# Reading a minibinder's interface with a PspA/IM30 protein

A methionine sits on a helix of the target, a bacterial PspA/IM30 family protein, between a stretch rich in positive charges and a small acidic patch.

Target sequence: MSDLDKMRKKVRKLQLRAAIAKMALQDLVEGLPGKWADIQEVAEKTQAVNAELDVAKRELASMKNLG

Starting minibinder, 94 residues: SLAELAGMSPAELAALAEEAARRPLKGIALELLNPLRDQIRETKDPKIKRILRSLLSSTTRAIKAGPSSAQLRAIITRMTTVMFRADDIEEAQQ

Here is the predicted structure of the unmutated complex.
């Protein structure tokens, strides 16, 4: 129960961070071409957050099925 | 196309740019509604639950009101700020 609750909150915090990263990416796209170098860095961060989110979601699903 | 863009007034170009900016931001805000509903269901503290329900009601209404891109950024920021804080407060109570 406590471990499941911790994982649910981890997934949610990653969802929130992904939304913030996507918004930052959208803000940079609106400022192109002057922000091209920044957009690559933010895009890489967004991809990393999404990958971490995918791993956490799979782990959460596994905990629910075993529990 | 370039030909279509060359024929547009500054006002028409600004409107196109605003719609292009607004649409993805609306998608982000809409994507947060399910995590917010999940958080309401999973939160045990009734005071925090009530705050999150109020957030859901106000942000749902704001998203549907046809907000500008600037208003959508404010909505997303408010949603994430309150949702982070609610989880942090509940974690500290354990």
């Amino acid at each position: 129960m406590s471990d499941l609750d911790k994982m649910r909150k981890k997934v949610r915090k990653l969802q929130l961070r992904a939304a913030i990263a996507k918004m930052a990416l959208q803000d940079l796209v609106e400022g192109l071409p002057g922000k091209w170098a920044d957009i690559q860095e933010v895009a890489e961060k967004t991809q990393a957050v999404n990958a971490e989110l995918d791993v956490a979601k799979r782990e959460l699903a596994s905990m629910k099925n075993l529990g | 196309s370039l030909a279509e863009l060359a024929g547009m007034s500054p006002a028409e170009l600004a409107a196109l740019a605003e719609e292009a900016a607004r649409r993805p931001l609306k998608g982000i805000a809409l994507e947060l509604l399910n995590p917010l509903r999940d958080q309401i269901r999973e939160t045990k503290d009734p005071k925090i639950k009530r705050i999150l329900r109020s957030l859901l009601s106000s942000t749902t209404r704001a998203i549907k009101a046809g907000p500008s891109s600037a208003q959508l950024r404010a909505i997303i920021t408010r949603m994430t700020t309150v949702m982070f804080r609610a989880d942090d407060i509940e974690e500290a109570q354990q």

All structures and binding changes here are computed, and none has been checked by experiment. Each mutant is built from the running best and compared with it. Residues belong to the binder unless marked as the target's.

## p.Ala20Met, p.Lys44His, p.Arg73Tyr

Problem: Ala20 (helix 2) has no steady partner, loop residue Lys44 pairs with target Asp5, and Arg73 (helix 4) forms salt bridges with target Asp27 and Glu30. Tighter or looser binding after these swaps?

Solution: Much looser, as predicted. No reliable bound arrangement emerges, plausibly because salt bridges disappear at both ends of the site.

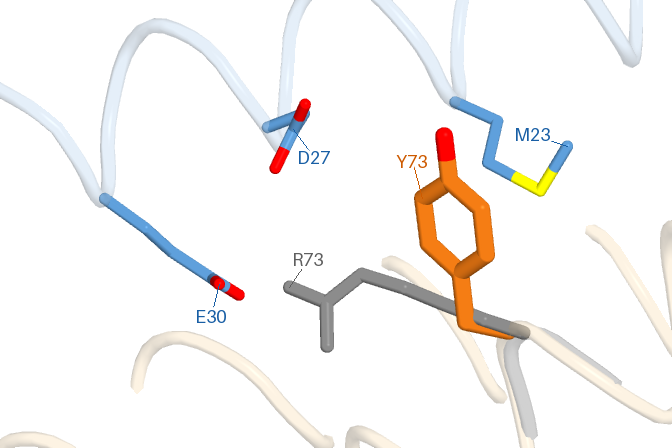
The p.Arg73Tyr swap (old side chain gray, new orange) with target Met23, Asp27 and Glu30 (blue). The close-ups each come from a single predicted structure, whose polar contacts are dashed; the description keeps to bonds found in a majority of the models.

## p.Pro24Leu, p.Asp38Leu, p.Thr77Tyr, p.Met83Leu

Problem: In helix 2, Pro24 rests on target Gln26 and Asp38 grazes target Arg12. In helix 4, Thr77 grazes target Met23 and Met83 meets target Leu16. How would this mutant fare?

Solution: Likely far worse. Leu24 and Leu83 keep their partners. Tyr77 presses on target Met23 while Ile28 loses it, suggesting crowding.

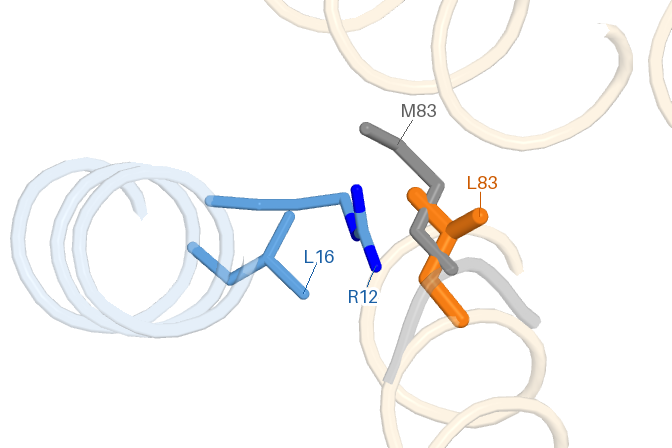
p.Met83Leu with target Arg12 and Leu16.

## p.Pro24Ala, p.Pro35Ile, p.Lys64Asn, p.Phe84Met

Problem: Pro24 and Pro35 (helix 2) touch target Gln26 and Gln15, respectively. Lys64 (helix 3) has no partner, and Phe84 (helix 4) covers target Lys13 and Leu16. Which direction does predicted affinity move?

Solution: Sharply upward, and all four swaps carry forward. Ile35 reaches target Arg12 as well as Gln15, and Met84 lies against target Leu16 and Arg17. Replacing prolines may steady helix 2, though no swap is tested alone.

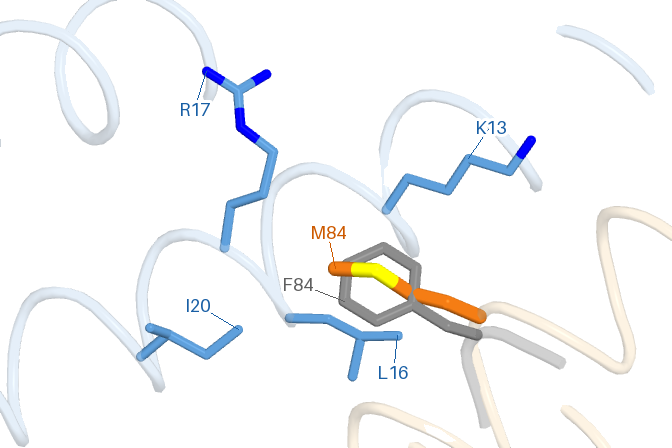
p.Phe84Met with target Lys13, Leu16, Arg17 and Ile20.

## p.Leu16Ala, p.Lys47Gly, p.Gln71Glu

Problem: These positions, in helices 2, 3 and 4, make no steady target contact. In your opinion, does predicted affinity go up or down?

Solution: Down. The new residues also lack partners, so contacts don't explain the drop.

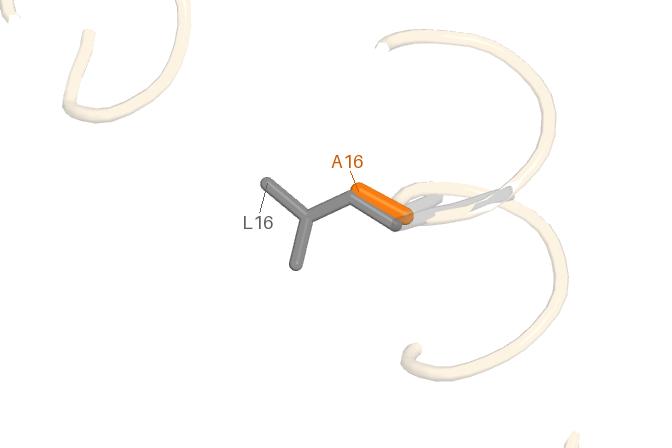
The binder's p.Leu16Ala, with no target residue close enough to draw.

## p.Ala24Ser, p.Glu31Arg, p.Glu91Ala

Problem: Ala24 grazes target Gln26, Glu31 (helix 2) pairs with target Lys22, and Glu91 (helix 4) with target Lys13. Are these swaps likely to harm binding?

Solution: Yes, great harm is predicted. Ser24 gains a hydrogen bond to target Gln26, but both salt bridges vanish. The target's lysines probably need acidic partners.

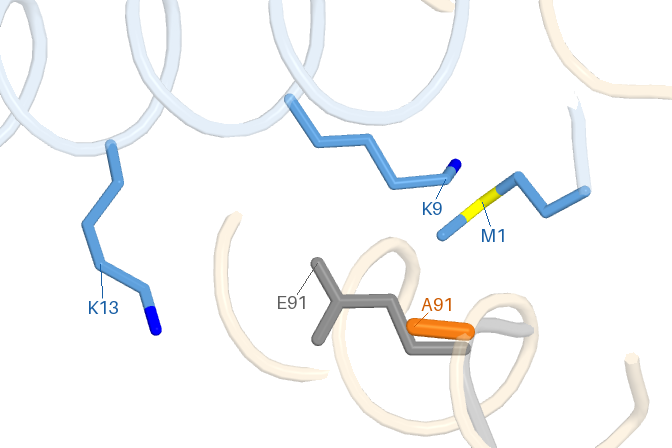
p.Glu91Ala with target Met1, Lys9 and Lys13.

## p.Ile35Trp, p.Asp38Ser, p.Arg73Asp, p.Gln94Arg

Problem: Ile35 touches target Arg12 and Gln15, Asp38 grazes that arginine, Arg73 bridges the acidic patch, and terminal Gln94 meets target Met1. Tighter or looser?

Solution: Much looser in the model, and the binder shifts. Trp35 loses target Arg12, while Asp73 sits near target Asp27, where like charges presumably repel.

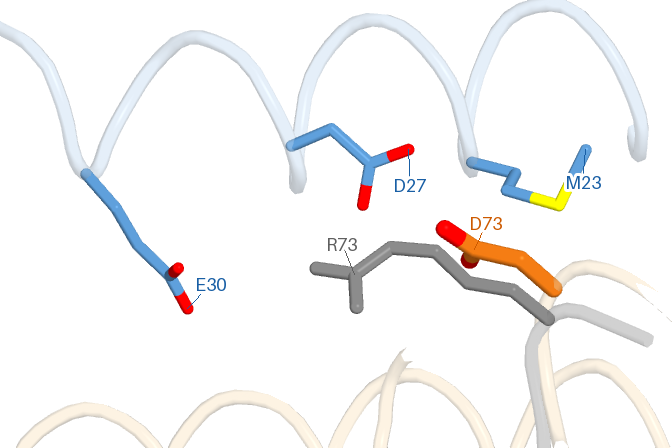
p.Arg73Asp with target Met23, Asp27 and Glu30.

## p.Ala21Ser, p.Gln39Asn, p.Arg73Phe, p.Glu90Arg

Problem: In helix 2, Ala21 brushes target Gln26 and Glu30, and Gln39 meets target Arg12. In helix 4, Arg73 holds the acidic patch and Glu90 pairs with target Lys9. How would the binder fare with these swaps?

Solution: Likely far worse. Ser21 hydrogen-bonds to target Glu30, but Phe73 keeps only target Met23, and Arg90 approaches the similarly charged target Arg12. Spoiled charge pairing is the probable cause.

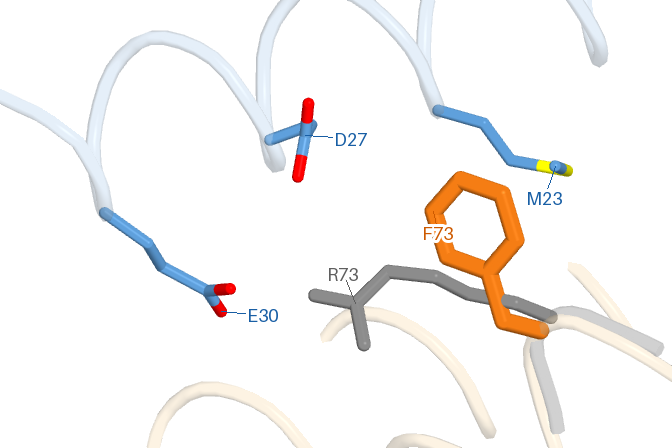
p.Arg73Phe with target Met23, Asp27 and Glu30.

## p.Gln39Leu, p.Thr80Ile, p.Asp87Glu, p.Glu90Leu

Problem: Gln39 meets target Arg12. Along helix 4, Thr80 touches target Leu16 and Ile20, Asp87 bridges target Lys9 and Arg12, and Glu90 shares that lysine. Which way does predicted affinity move?

Solution: Downward. Ile80 meets target Ala19 and Ile20, while Leu39 and Glu87 retain target Arg12. Target Lys9 loses both salt bridges, which may explain the decline.

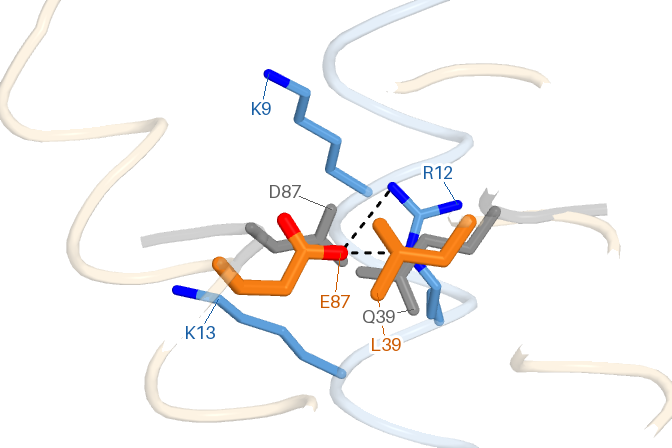
p.Asp87Glu and p.Gln39Leu with target Lys9, Arg12 and Lys13.

## p.Ala17Arg, p.Lys47Gly, p.Ala70Asn

Problem: Ala17 (helix 2), Lys47 (helix 3) and Ala70 (helix 4) lack steady target partners. Would you say predicted affinity goes up or down?

Solution: Up, and all three swaps join the running best. Only Arg17 reaches across, hydrogen-bonding to the backbone of target Glu30. That bond may contribute, but it need not be the cause.

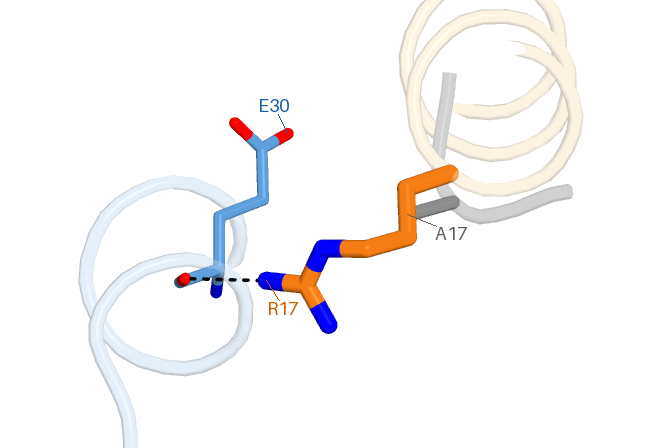
p.Ala17Arg with target Glu30.

## p.Leu25Ala, p.Lys44Arg, p.Met83Ile

Problem: Leu25 (helix 2) lies against target Met23 and Gln26, Lys44 pairs with target Asp5, and Met83 meets target Leu16. Is harm to binding likely?

Solution: Yes, harm is predicted. Ile83 adds contact with target Arg12, but Ala25 loses target Met23 and Arg44 merely skims target Asp5. Alanine is probably too short to cover the methionine.

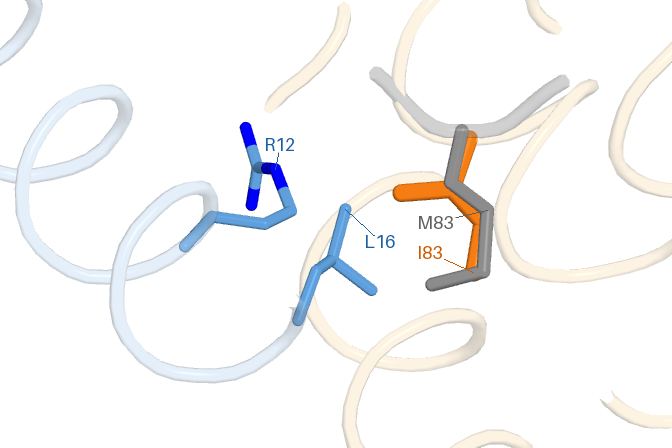
p.Met83Ile with target Arg12 and Leu16.

## p.Ala21Tyr, p.Gln39Asn, p.Arg73Pro

Problem: Ala21 brushes target Gln26 and Glu30, Gln39 meets target Arg12, and Arg73 bridges the acidic patch. Tighter or looser?

Solution: Much looser, by prediction. Tyr21 gains a hydrogen bond to target Asp27, and Asn39 keeps its partner. Pro73, however, forms no salt bridges and may distort helix 4.

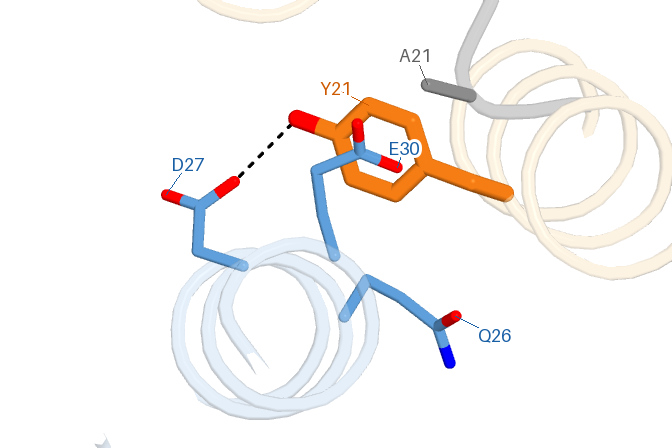
p.Ala21Tyr with target Gln26, Asp27 and Glu30.

## p.Arg17Asn, p.Ile35Glu, p.Thr77Val, p.Gln94Ile

Problem: Arg17 and Gln94 bond to the target backbone at Glu30 and Met1, respectively. Ile35 touches target Arg12 and Gln15, and Thr77 grazes target Met23. How would this mutant fare?

Solution: Likely far worse. Both backbone bonds go, and Glu35 hydrogen-bonds to target Gln15 without pairing with target Arg12. Position 35 may prefer a nonpolar side chain.

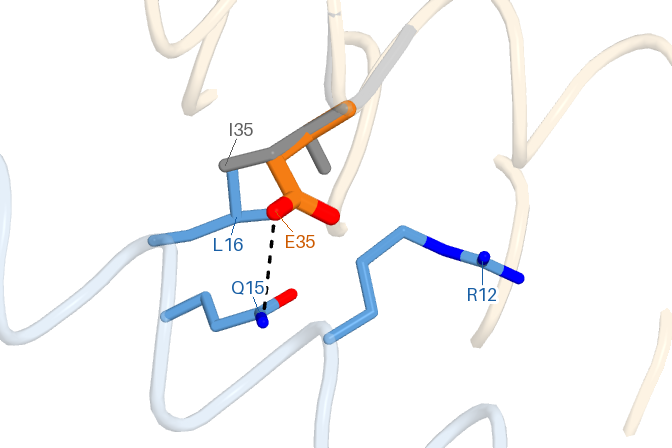
p.Ile35Glu with target Arg12, Gln15 and Leu16.

## p.Glu19Arg, p.Ser54Asp, p.Gly66Asp, p.Gln93Arg

Problem: Glu19 (helix 2), Ser54 (helix 3), Gly66 (a loop) and Gln93 (helix 4) make no lasting target contact. Which direction does predicted affinity move?

Solution: It stays about level. The new residues find no partners either. Arg17 loses its hydrogen bond, which suggests that bond is dispensable.

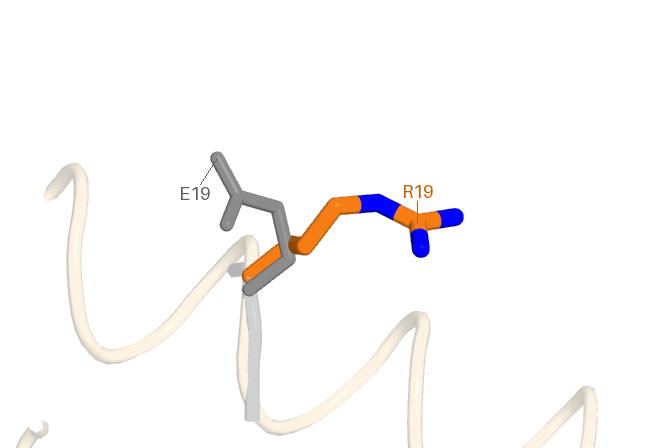
p.Glu19Arg, with no target residue close enough to draw.

## p.Arg17Ala, p.Thr59Ser, p.Met84Phe

Problem: The binder's Arg17 bonds to target Glu30, Thr59 (helix 3) has no partner, and Met84 touches target Leu16 and Arg17. What's your view: is predicted affinity pushed up or down?

Solution: Neither, it seems. Ala17 gives up the bond, while Phe84 adds contact with target Lys13. The effects may be small, or may cancel.

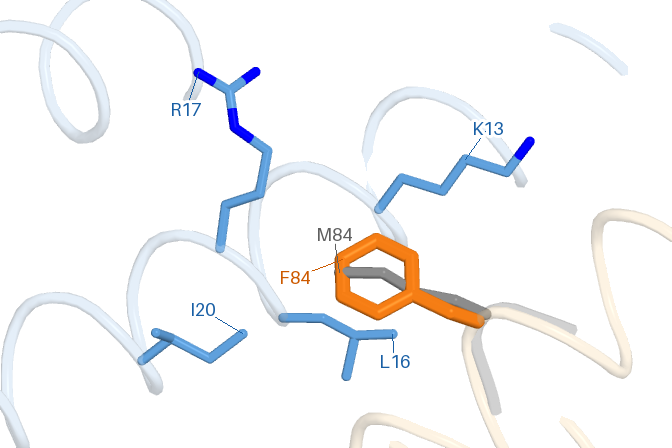
p.Met84Phe with target Lys13, Leu16, Arg17 and Ile20.

## p.Ala21Thr, p.Arg73Asn, p.Met84His, p.Glu90Phe

Problem: Ala21 brushes target Glu30, Arg73 bridges the acidic patch, Met84 touches target Leu16 and Arg17, and Glu90 pairs with target Lys9. Are these swaps likely harmful?

Solution: Yes, a large loss is predicted. Thr21 and Asn73 hydrogen-bond to the patch, His84 meets target Lys13 and Leu16, and Phe90 leans on target Met1 and Lys9. These contacts apparently cannot replace the lost salt bridges.

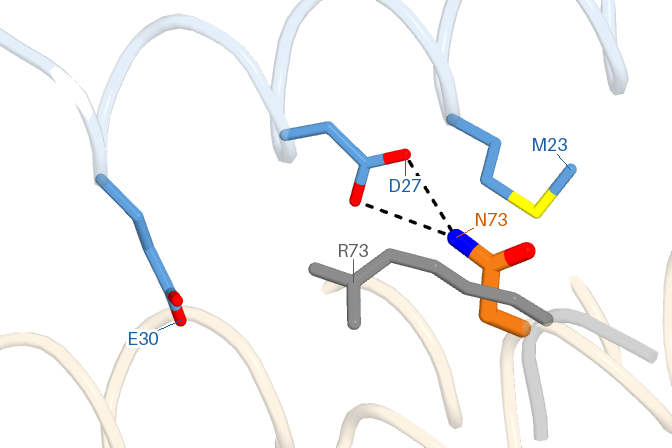
p.Arg73Asn with target Met23, Asp27 and Glu30.

## p.Ile35Leu, p.Thr80Ile, p.Met84Tyr, p.Asp88Glu

Problem: Ile35 touches target Arg12 and Gln15, Thr80 and Met84 share target Leu16, and Asp88 (helix 4) pairs with target Lys13. Tighter or looser?

Solution: Neither, really, in the model. Leu35 keeps target Gln15, Ile80 and Tyr84 keep target Leu16, and Glu88 touches its lysine without a salt bridge. Broadly similar packing probably suffices.

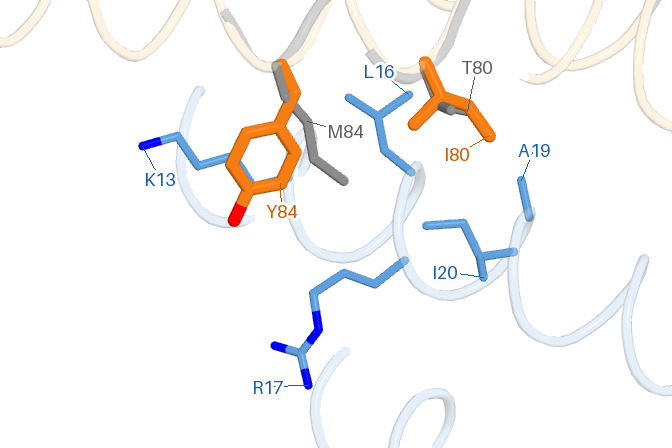
p.Met84Tyr and p.Thr80Ile with target Lys13, Leu16, Arg17, Ala19 and Ile20.

## What this target wants

The overall best carries p.Ala17Arg, p.Pro24Ala, p.Pro35Ile, p.Lys47Gly, p.Lys64Asn, p.Ala70Asn and p.Phe84Met, and is predicted to bind far better than the start.

Final sequence: SLAELAGMSPAELAALREEAARRALKGIALELLNILRDQIRETKDPGIKRILRSLLSSTTRAINAGPSSNQLRAIITRMTTVMMRADDIEEAQQ

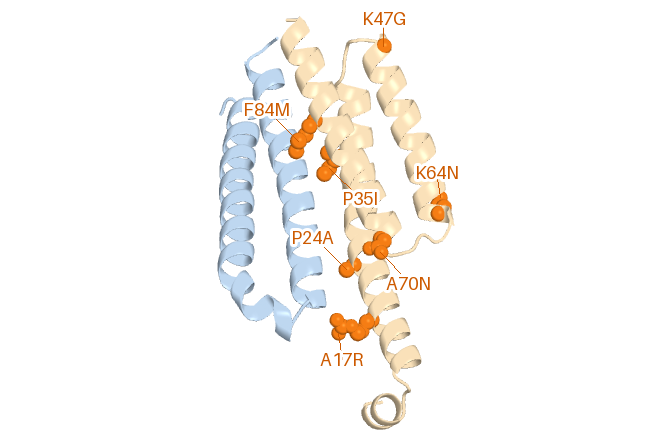
The final complex, with the target pale blue, the binder pale orange and changed side chains as orange spheres.

The predictions favor a nonpolar center on helices 2 and 4, where Leu25, Ile28, Leu32, Ile76, Thr80 and Met83 cover target Leu16, Ala19, Ile20 and Met23. Position 35 suits isoleucine or leucine, and position 84 accepts methionine, phenylalanine or tyrosine.

Around that center they favor opposite charges: Glu31, Glu42, Asp87, Glu90 and Glu91 facing the target's lysines and Arg12, Lys44 facing target Asp5, and Arg73 facing target Asp27 and Glu30. Every mutant replacing Arg73 fares far worse, though always alongside other swaps. The predictions argue against removing or reversing these charges, trading salt bridges for neutral hydrogen bonds, or shrinking Leu25.